Student: A methionine on the target, a hemerythrin-like domain-containing protein from Pseudomonadota, sits against a cluster of nanobody side chains. Here are the sequences, each numbered sequentially, without antibody numbering.

Target: MAYFTWSEELRVGNSFIDSDHQKLISLVNRLHDAMAQGHGKDILGKIFDELIRYTREHFTREEEHMQKIRYADFAAHKQEHDKLIKDVVDLQSKFNAGNGMLSVQVSGFLRNWLVNHIMKTDTKLASALQAA

Starting nanobody: QVQLVESGGGLVQAGGSLRLSCAASGSTSIINSMGWYRQAPGKERELVAAINTGDGNTYYADSVKGRFTISRDNAKNTVYLQMNSLKPEDTAVYYCAALDLRRNTNYWGQGTQVTVSS

This is the structural model for those sequences.
Amino acid sequence: MAYFTWSEELRVGNSFIDSDHQKLISLVNRLHDAMAQGHGKDILGKIFDELIRYTREHFTREEEHMQKIRYADFAAHKQEHDKLIKDVVDLQSKFNAGNGMLSVQVSGFLRNWLVNHIMKTDTKLASALQAA
Amino acid sequence: QVQLVESGGGLVQAGGSLRLSCAASGSTSIINSMGWYRQAPGKERELVAAINTGDGNTYYADSVKGRFTISRDNAKNTVYLQMNSLKPEDTAVYYCAALDLRRNTNYWGQGTQVTVSS
Repeated sequence: MAYFTWSEELRVGNSFIDSDHQKLISLVNRLHDAMAQGHGKDILGKIFDELIRYTREHFTREEEHMQKIRYADFAAHKQEHDKLIKDVVDLQSKFNAGNGMLSVQVSGFLRNWLVNHIMKTDTKLASALQAA
Repeated sequence: QVQLVESGGGLVQAGGSLRLSCAASGSTSIINSMGWYRQAPGKERELVAAINTGDGNTYYADSVKGRFTISRDNAKNTVYLQMNSLKPEDTAVYYCAALDLRRNTNYWGQGTQVTVSS
């Protein structure tokens, strides 16, 4: 069983958002699995880079759609995105500085953040996008 | 402000086993991960195994996977490294480390010698 399993409880009902979330979950699992397989810093770093890049792309897609519909909660939703990006970049910086024990911190942090954000914040956005 | 005390090192024949222990004391609430590094003569220090003190996630270096097991006593801030099927290339000084994530720094133990004779 994967470390972070997609479940129908996570579905928000918007096709691009649900597709992006499944991709994010797969990247978290790739990072976790690479740690379990004993891969070194270079491989873990590449997966971490891809995860951050995809996270930024996903947030950009959501924010562009929020702007198109003049989403009332845009500022609060973007604040959650900006905070995660800051926190993940801080973790990446610590990882790149050579502290390999940081690897066991990242997957749990991202899983917990994603579940909370999807269930509480992205469900509201998905509803607003459907109504627009 | 965190003290780490290793024990369990020694001399063992190839194919044998050792169990290392590392007890943390002091301001242990700041510890986010614990783990084991090793350094052989002429080589860089390498991370061997680590465990997240919160959710129990683990990392093992490829060279020890399947042979070494890290575990933690949740109540005592103590981690163990069970080392089975030891090889001469496992010979090194093994250091316990504890990660303070907020400061991005490790606390280090003094190290314990493991010598595997062929």

Tutor: That is target M101, in a mostly helical site. Binder Y37, L47, A50, A97 and L99 surround it, while CDR1 hydrogen-bonds to target Q105. Every structure and binding effect here is computed, not measured.

Student: With N57→G in CDR2, would the binder hold the target more firmly?

Tutor: No, less firmly, by prediction. Binder N57 hydrogen-bonds to target Y3 and S107 and rests against Y3. The mutant has no reliable pose, perhaps because glycine removes that side chain and loosens the loop.

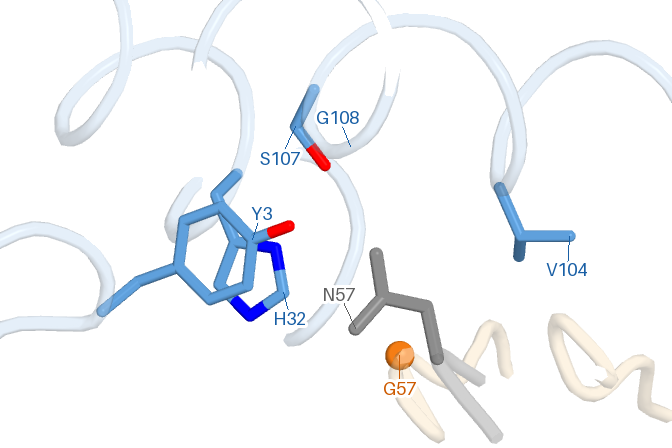
N57→G near target Y3 and S107, with the old side chain gray, the new one orange and target residues blue. Here and below, any dashes link polar atoms that lie close in one sampled model; the discussion ignores those that don't recur across predictions.

Student: Is predicted binding gained or reduced with N32→Q and L99→P?

Tutor: Reduced. In CDR1, N32 bonds through its backbone to target Q105; in CDR3, L99 lies against target M101. The mutant's placement is uncertain. Proline may distort CDR3, but either substitution could be responsible.

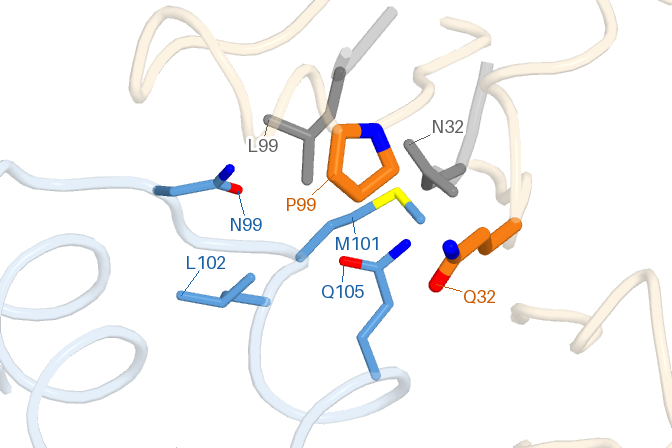
N32→Q and L99→P near target M101 and Q105.

Student: Would I regret ordering G35→K in CDR1?

Tutor: Probably; predicted binding gets much worse. Binder G35 only grazes target M101, and lysine yields no dependable pose. A long, charged side chain likely crowds the space the methionine occupies.

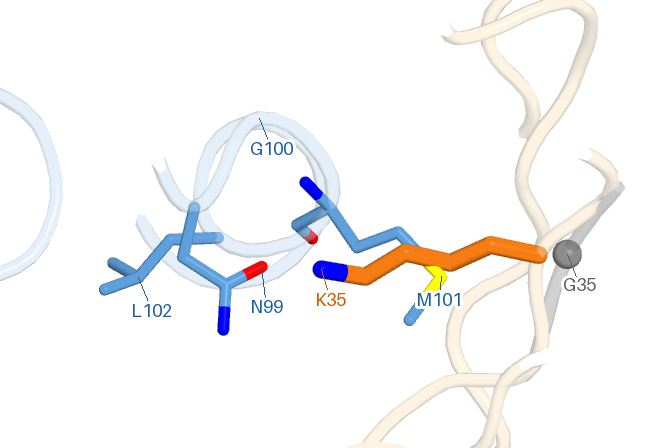
G35→K near target M101, laid onto the earlier design's pose.

Student: Do N57→V and N104→D weaken or strengthen the association?

Tutor: Neither, in the predictions. Valine trades N57's hydrogen bonds for packing against target Y3, H32 and V104, and binder D55 gains a bond to Y3. In CDR3, N104 leans on target K94, whereas aspartate just brushes target N99. Gains and losses may cancel. The starting design remains the baseline.

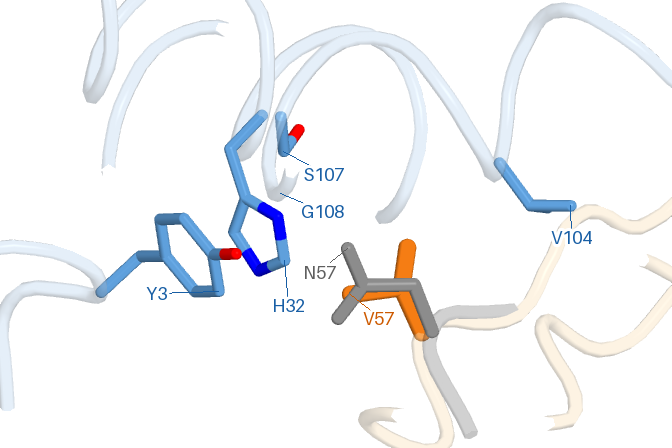
N57→V near target Y3, H32 and V104.

Student: Might A97→V with L99→Y in CDR3 bind more poorly?

Tutor: No, it is predicted to bind better. Valine keeps alanine's contact with target M101. Tyrosine spreads further than leucine, covering target N99, L102 and Q105 as well as M101. Binder S33 gains a bond to M101's backbone and A50 reaches target V104, though L47 loses M101. Fuller packing plausibly helps, and both substitutions enter the baseline.

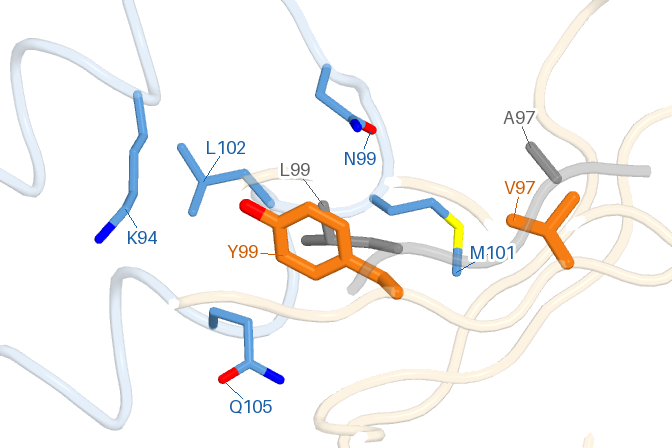
A97→V and L99→Y near target N99, M101, L102 and Q105.

Student: Would Y99→D with N106→L give a firmer hold?

Tutor: No, a far weaker one is predicted, with no clear pose. Aspartate puts charge where the ring covers target M101 and L102, and leucine cannot make the side-chain hydrogen bonds open to binder N106, which bonds to target N99. Either loss could matter.

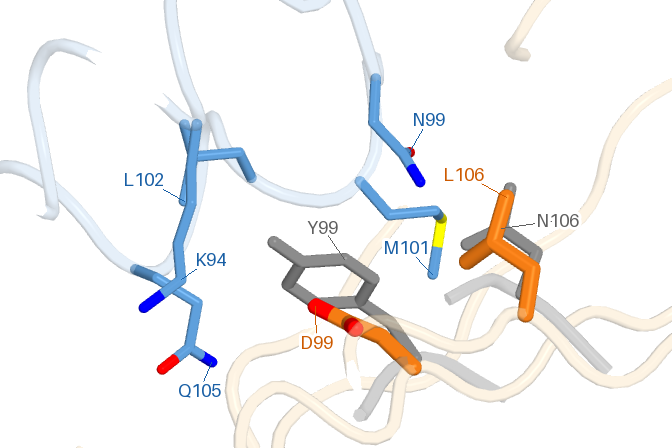
Y99→D and N106→L near target N99, M101 and L102, laid onto the earlier design's pose.

Student: Is binding gained or reduced with N104→T alone?

Tutor: Greatly reduced, in the model. Binder N104 lies against target K94, and the threonine mutant has no trustworthy pose. Branching near the backbone may fit badly here; the aspartate tolerated earlier, alongside another substitution, preserves asparagine's shape.

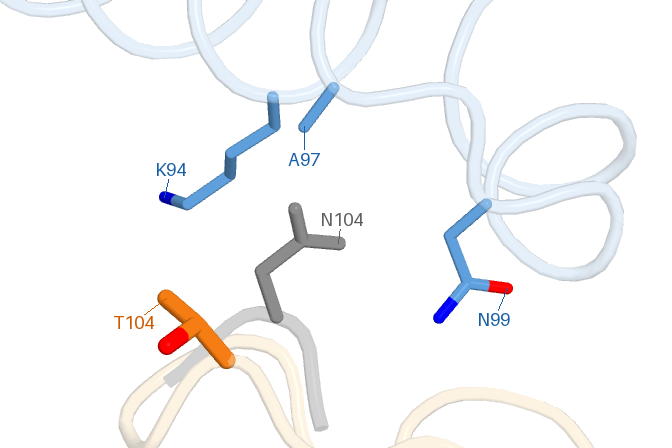
N104→T near target K94 and N99, laid onto the earlier design's pose.

Student: Are N57→S and V97→A something I'd regret ordering?

Tutor: Probably; predicted binding gets worse. Binder N57 now only skims target H32, V104 and S107, while V97 presses on M101. Both side chains shrink and the pose becomes uncertain. Lost packing is plausible, but I cannot apportion it.

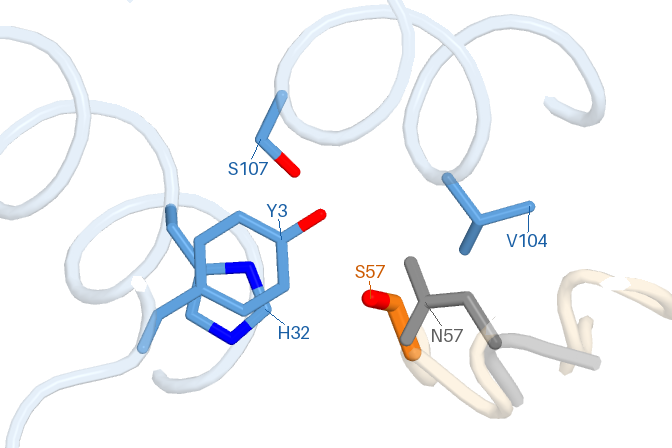
N57→S near target H32, V104 and S107.

Student: Does D100→R in CDR3 weaken or strengthen the association?

Tutor: It strengthens the predicted association. Neither aspartate nor arginine touches the target steadily, so contacts do not explain this. The charge reversal might affect loop shape or longer-range electrostatics. R100 joins the baseline.

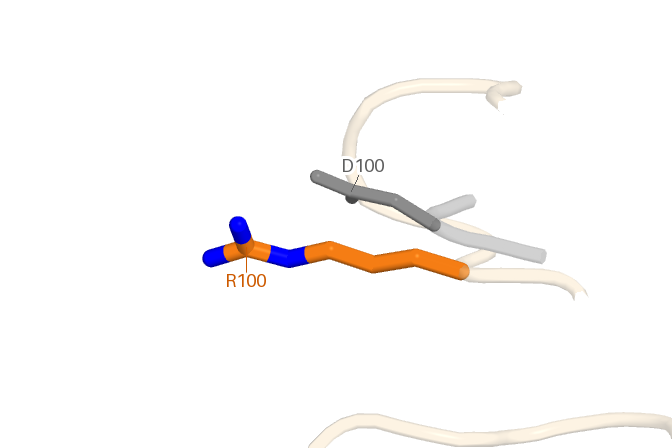
D100→R, with no target residue close enough to be drawn.

Student: Might V97→Y with N104→E bind more poorly?

Tutor: Yes, much poorer binding is expected, and no convincing pose emerges. Tyrosine may overfill the space where valine meets target M101, while glutamate lengthens and charges the side chain beside target K94. Their effects cannot be separated.

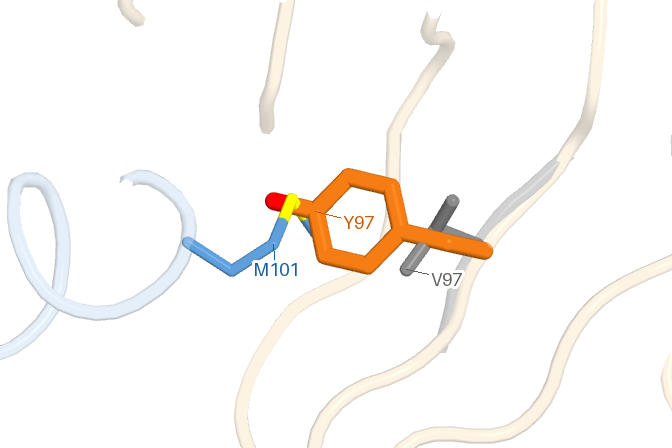
V97→Y near target M101, laid onto the earlier design's pose.

Student: With Y99→R, would the binder hold on more firmly?

Tutor: No, far less firmly, the model says. Tyrosine's ring spans target N99, M101, L102 and Q105, while the arginine mutant cannot be placed reliably. This partly greasy surface seems to suit an uncharged side chain, consistent with the earlier aspartate result.

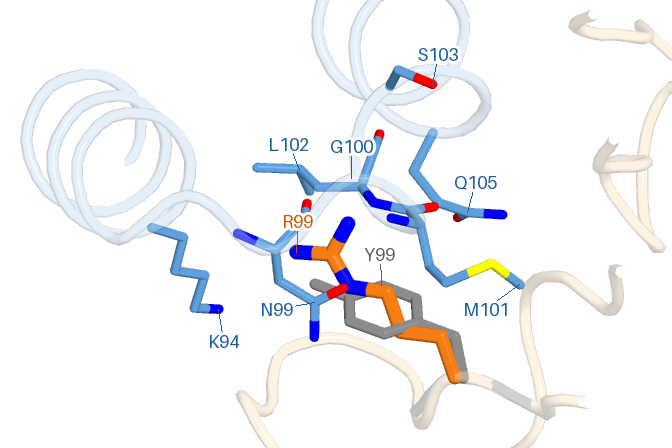
Y99→R near target N99, M101, L102 and Q105, laid onto the earlier design's pose.

Student: Is binding gained or reduced with L101→F and R102→V in CDR3?

Tutor: Gained, by prediction. Binder L101 makes a backbone hydrogen bond to target K94; phenylalanine instead nestles against target L91, K94, L102, Q105 and F109. Binder position 102 hardly meets K94 either way, and N57 gains a bond to target V104's backbone. The ring's hydrophobic packing is the likelier cause, though it is not isolated. Both enter the baseline.

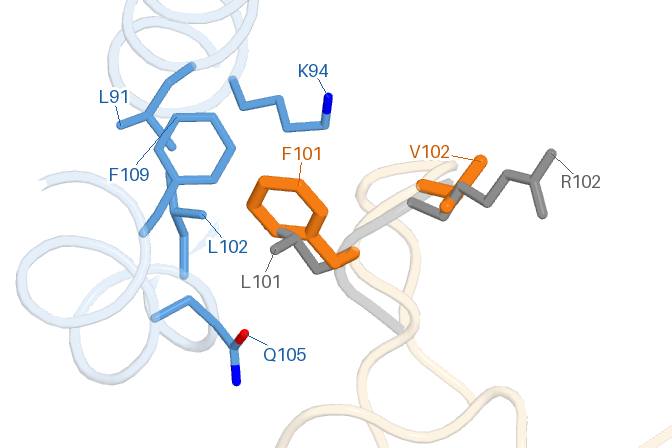
L101→F and R102→V near target L91, K94, L102, Q105 and F109.

Student: Would I regret ordering F101→Y?

Tutor: Not really; predicted binding is about the same. Tyrosine keeps target L91, K94, L102 and F109 but loses Q105. The patch apparently accepts either ring, with no benefit from the hydroxyl. F101 stays.

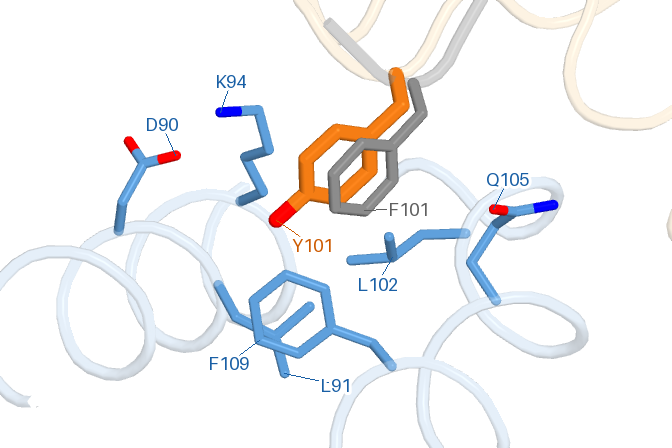
F101→Y near target L91, K94, L102 and F109.

Student: Does V102→E weaken or strengthen the association?

Tutor: Neither, as modelled. Both side chains scarcely reach target K94, so the opposite charges probably gain little from each other. The baseline keeps valine.

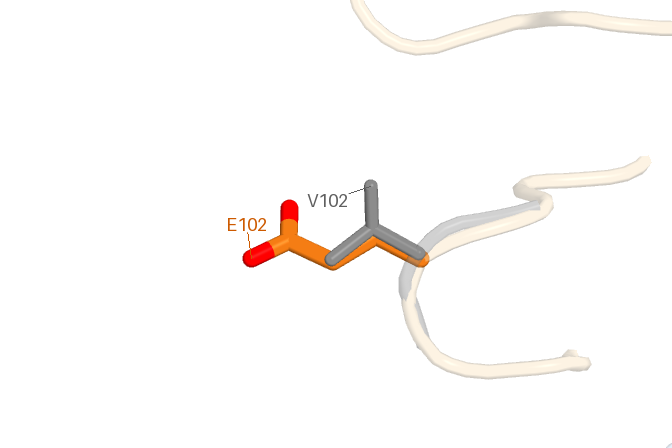
V102→E, with no target residue close enough to be drawn.

Student: Might Y99→F with N104→F bind more poorly?

Tutor: Yes, far poorer binding is expected. Binder F99 keeps tyrosine's packing partners. In this baseline, however, N104 hydrogen-bonds to target K94's backbone and, through its own backbone, to target N99. F104 only packs, against target K94, N99 and L102. Binder S33 also loses its bond to target Q105, and F101 loses K94. I suspect the missing hydrogen bonds, though tyrosine's hydroxyl may matter too.

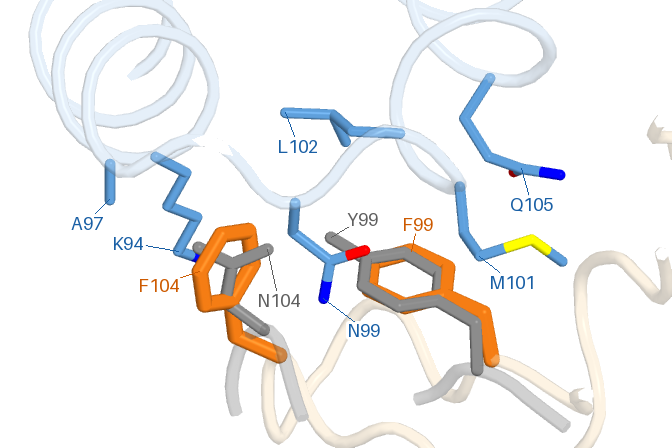
Y99→F and N104→F near target K94, N99, M101 and L102.

Student: Would T105→I in CDR3 give a firmer hold?

Tutor: No, the predicted hold is about as firm as before. Threonine and isoleucine both just graze target N99, so the added hydrophobic surface probably has little to cover. T105 stays.

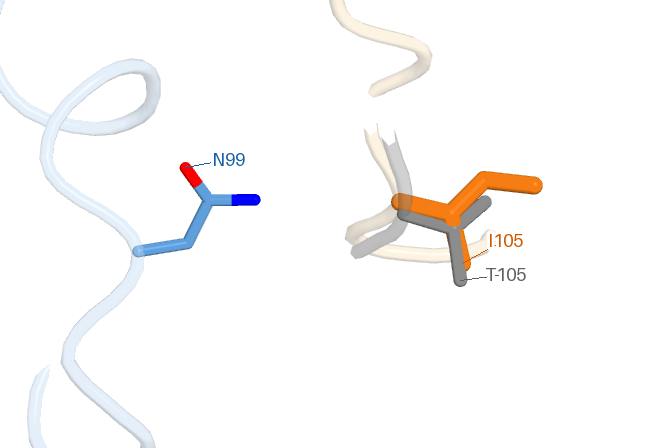
T105→I near target N99.

Student: Is binding gained or reduced with S33→D in CDR1?

Tutor: Sharply reduced, by prediction. Binder S33 hydrogen-bonds to target Q105 and the backbone of M101; the mutant has no settled pose. Aspartate is larger, charged and unable to donate a hydrogen bond as serine's hydroxyl does, which likely suits this spot poorly.

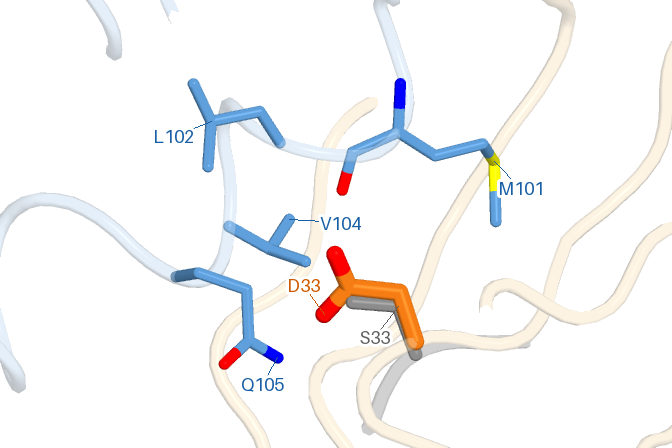
S33→D near target M101 and Q105, laid onto the earlier design's pose.

Student: Which design comes out best overall?

Tutor: The one carrying A97→V, L99→Y, D100→R, L101→F and R102→V. It is predicted to bind far better than the start, with moderate confidence in its interface.

Final nanobody: QVQLVESGGGLVQAGGSLRLSCAASGSTSIINSMGWYRQAPGKERELVAAINTGDGNTYYADSVKGRFTISRDNAKNTVYLQMNSLKPEDTAVYYCVAYRFVRNTNYWGQGTQVTVSS

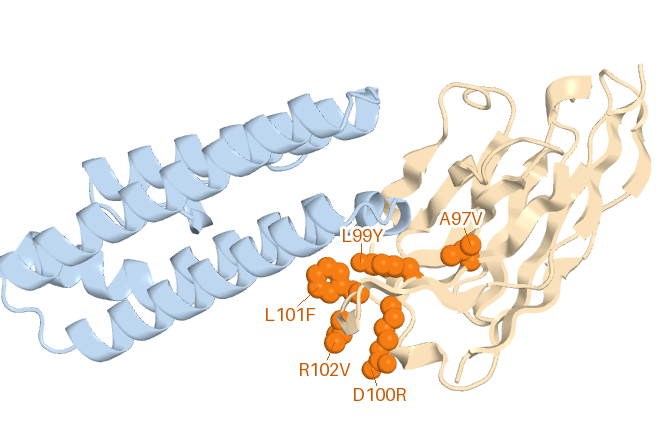
The final complex, with the target pale blue, the binder pale orange and side chains that differ from the start as orange spheres.

Student: So what does this target want from a binder?

Tutor: The predictions favor a snug, uncharged enclosure for target M101, built from binder Y37, A50, V97 and Y99, with G35 leaving room. They favor an aromatic ring at binder 101, phenylalanine or tyrosine, against target L91, L102 and F109.

Around that core they favor compact polar side chains in the binder: S33 for target M101's backbone and Q105, N52 and N57 for target V104's backbone, and N104 and N106 toward target K94 and N99. Arginine is preferred to aspartate at binder 100 for unclear reasons, while binder 102 and 105 look tolerant.

Within the binder, they argue against lysine at 35, aspartate at 33, arginine at 99, glycine at 57 and threonine at 104. With less certainty, since these come in pairs, they also disfavor proline or aspartate at 99 and large side chains at 97 or 104.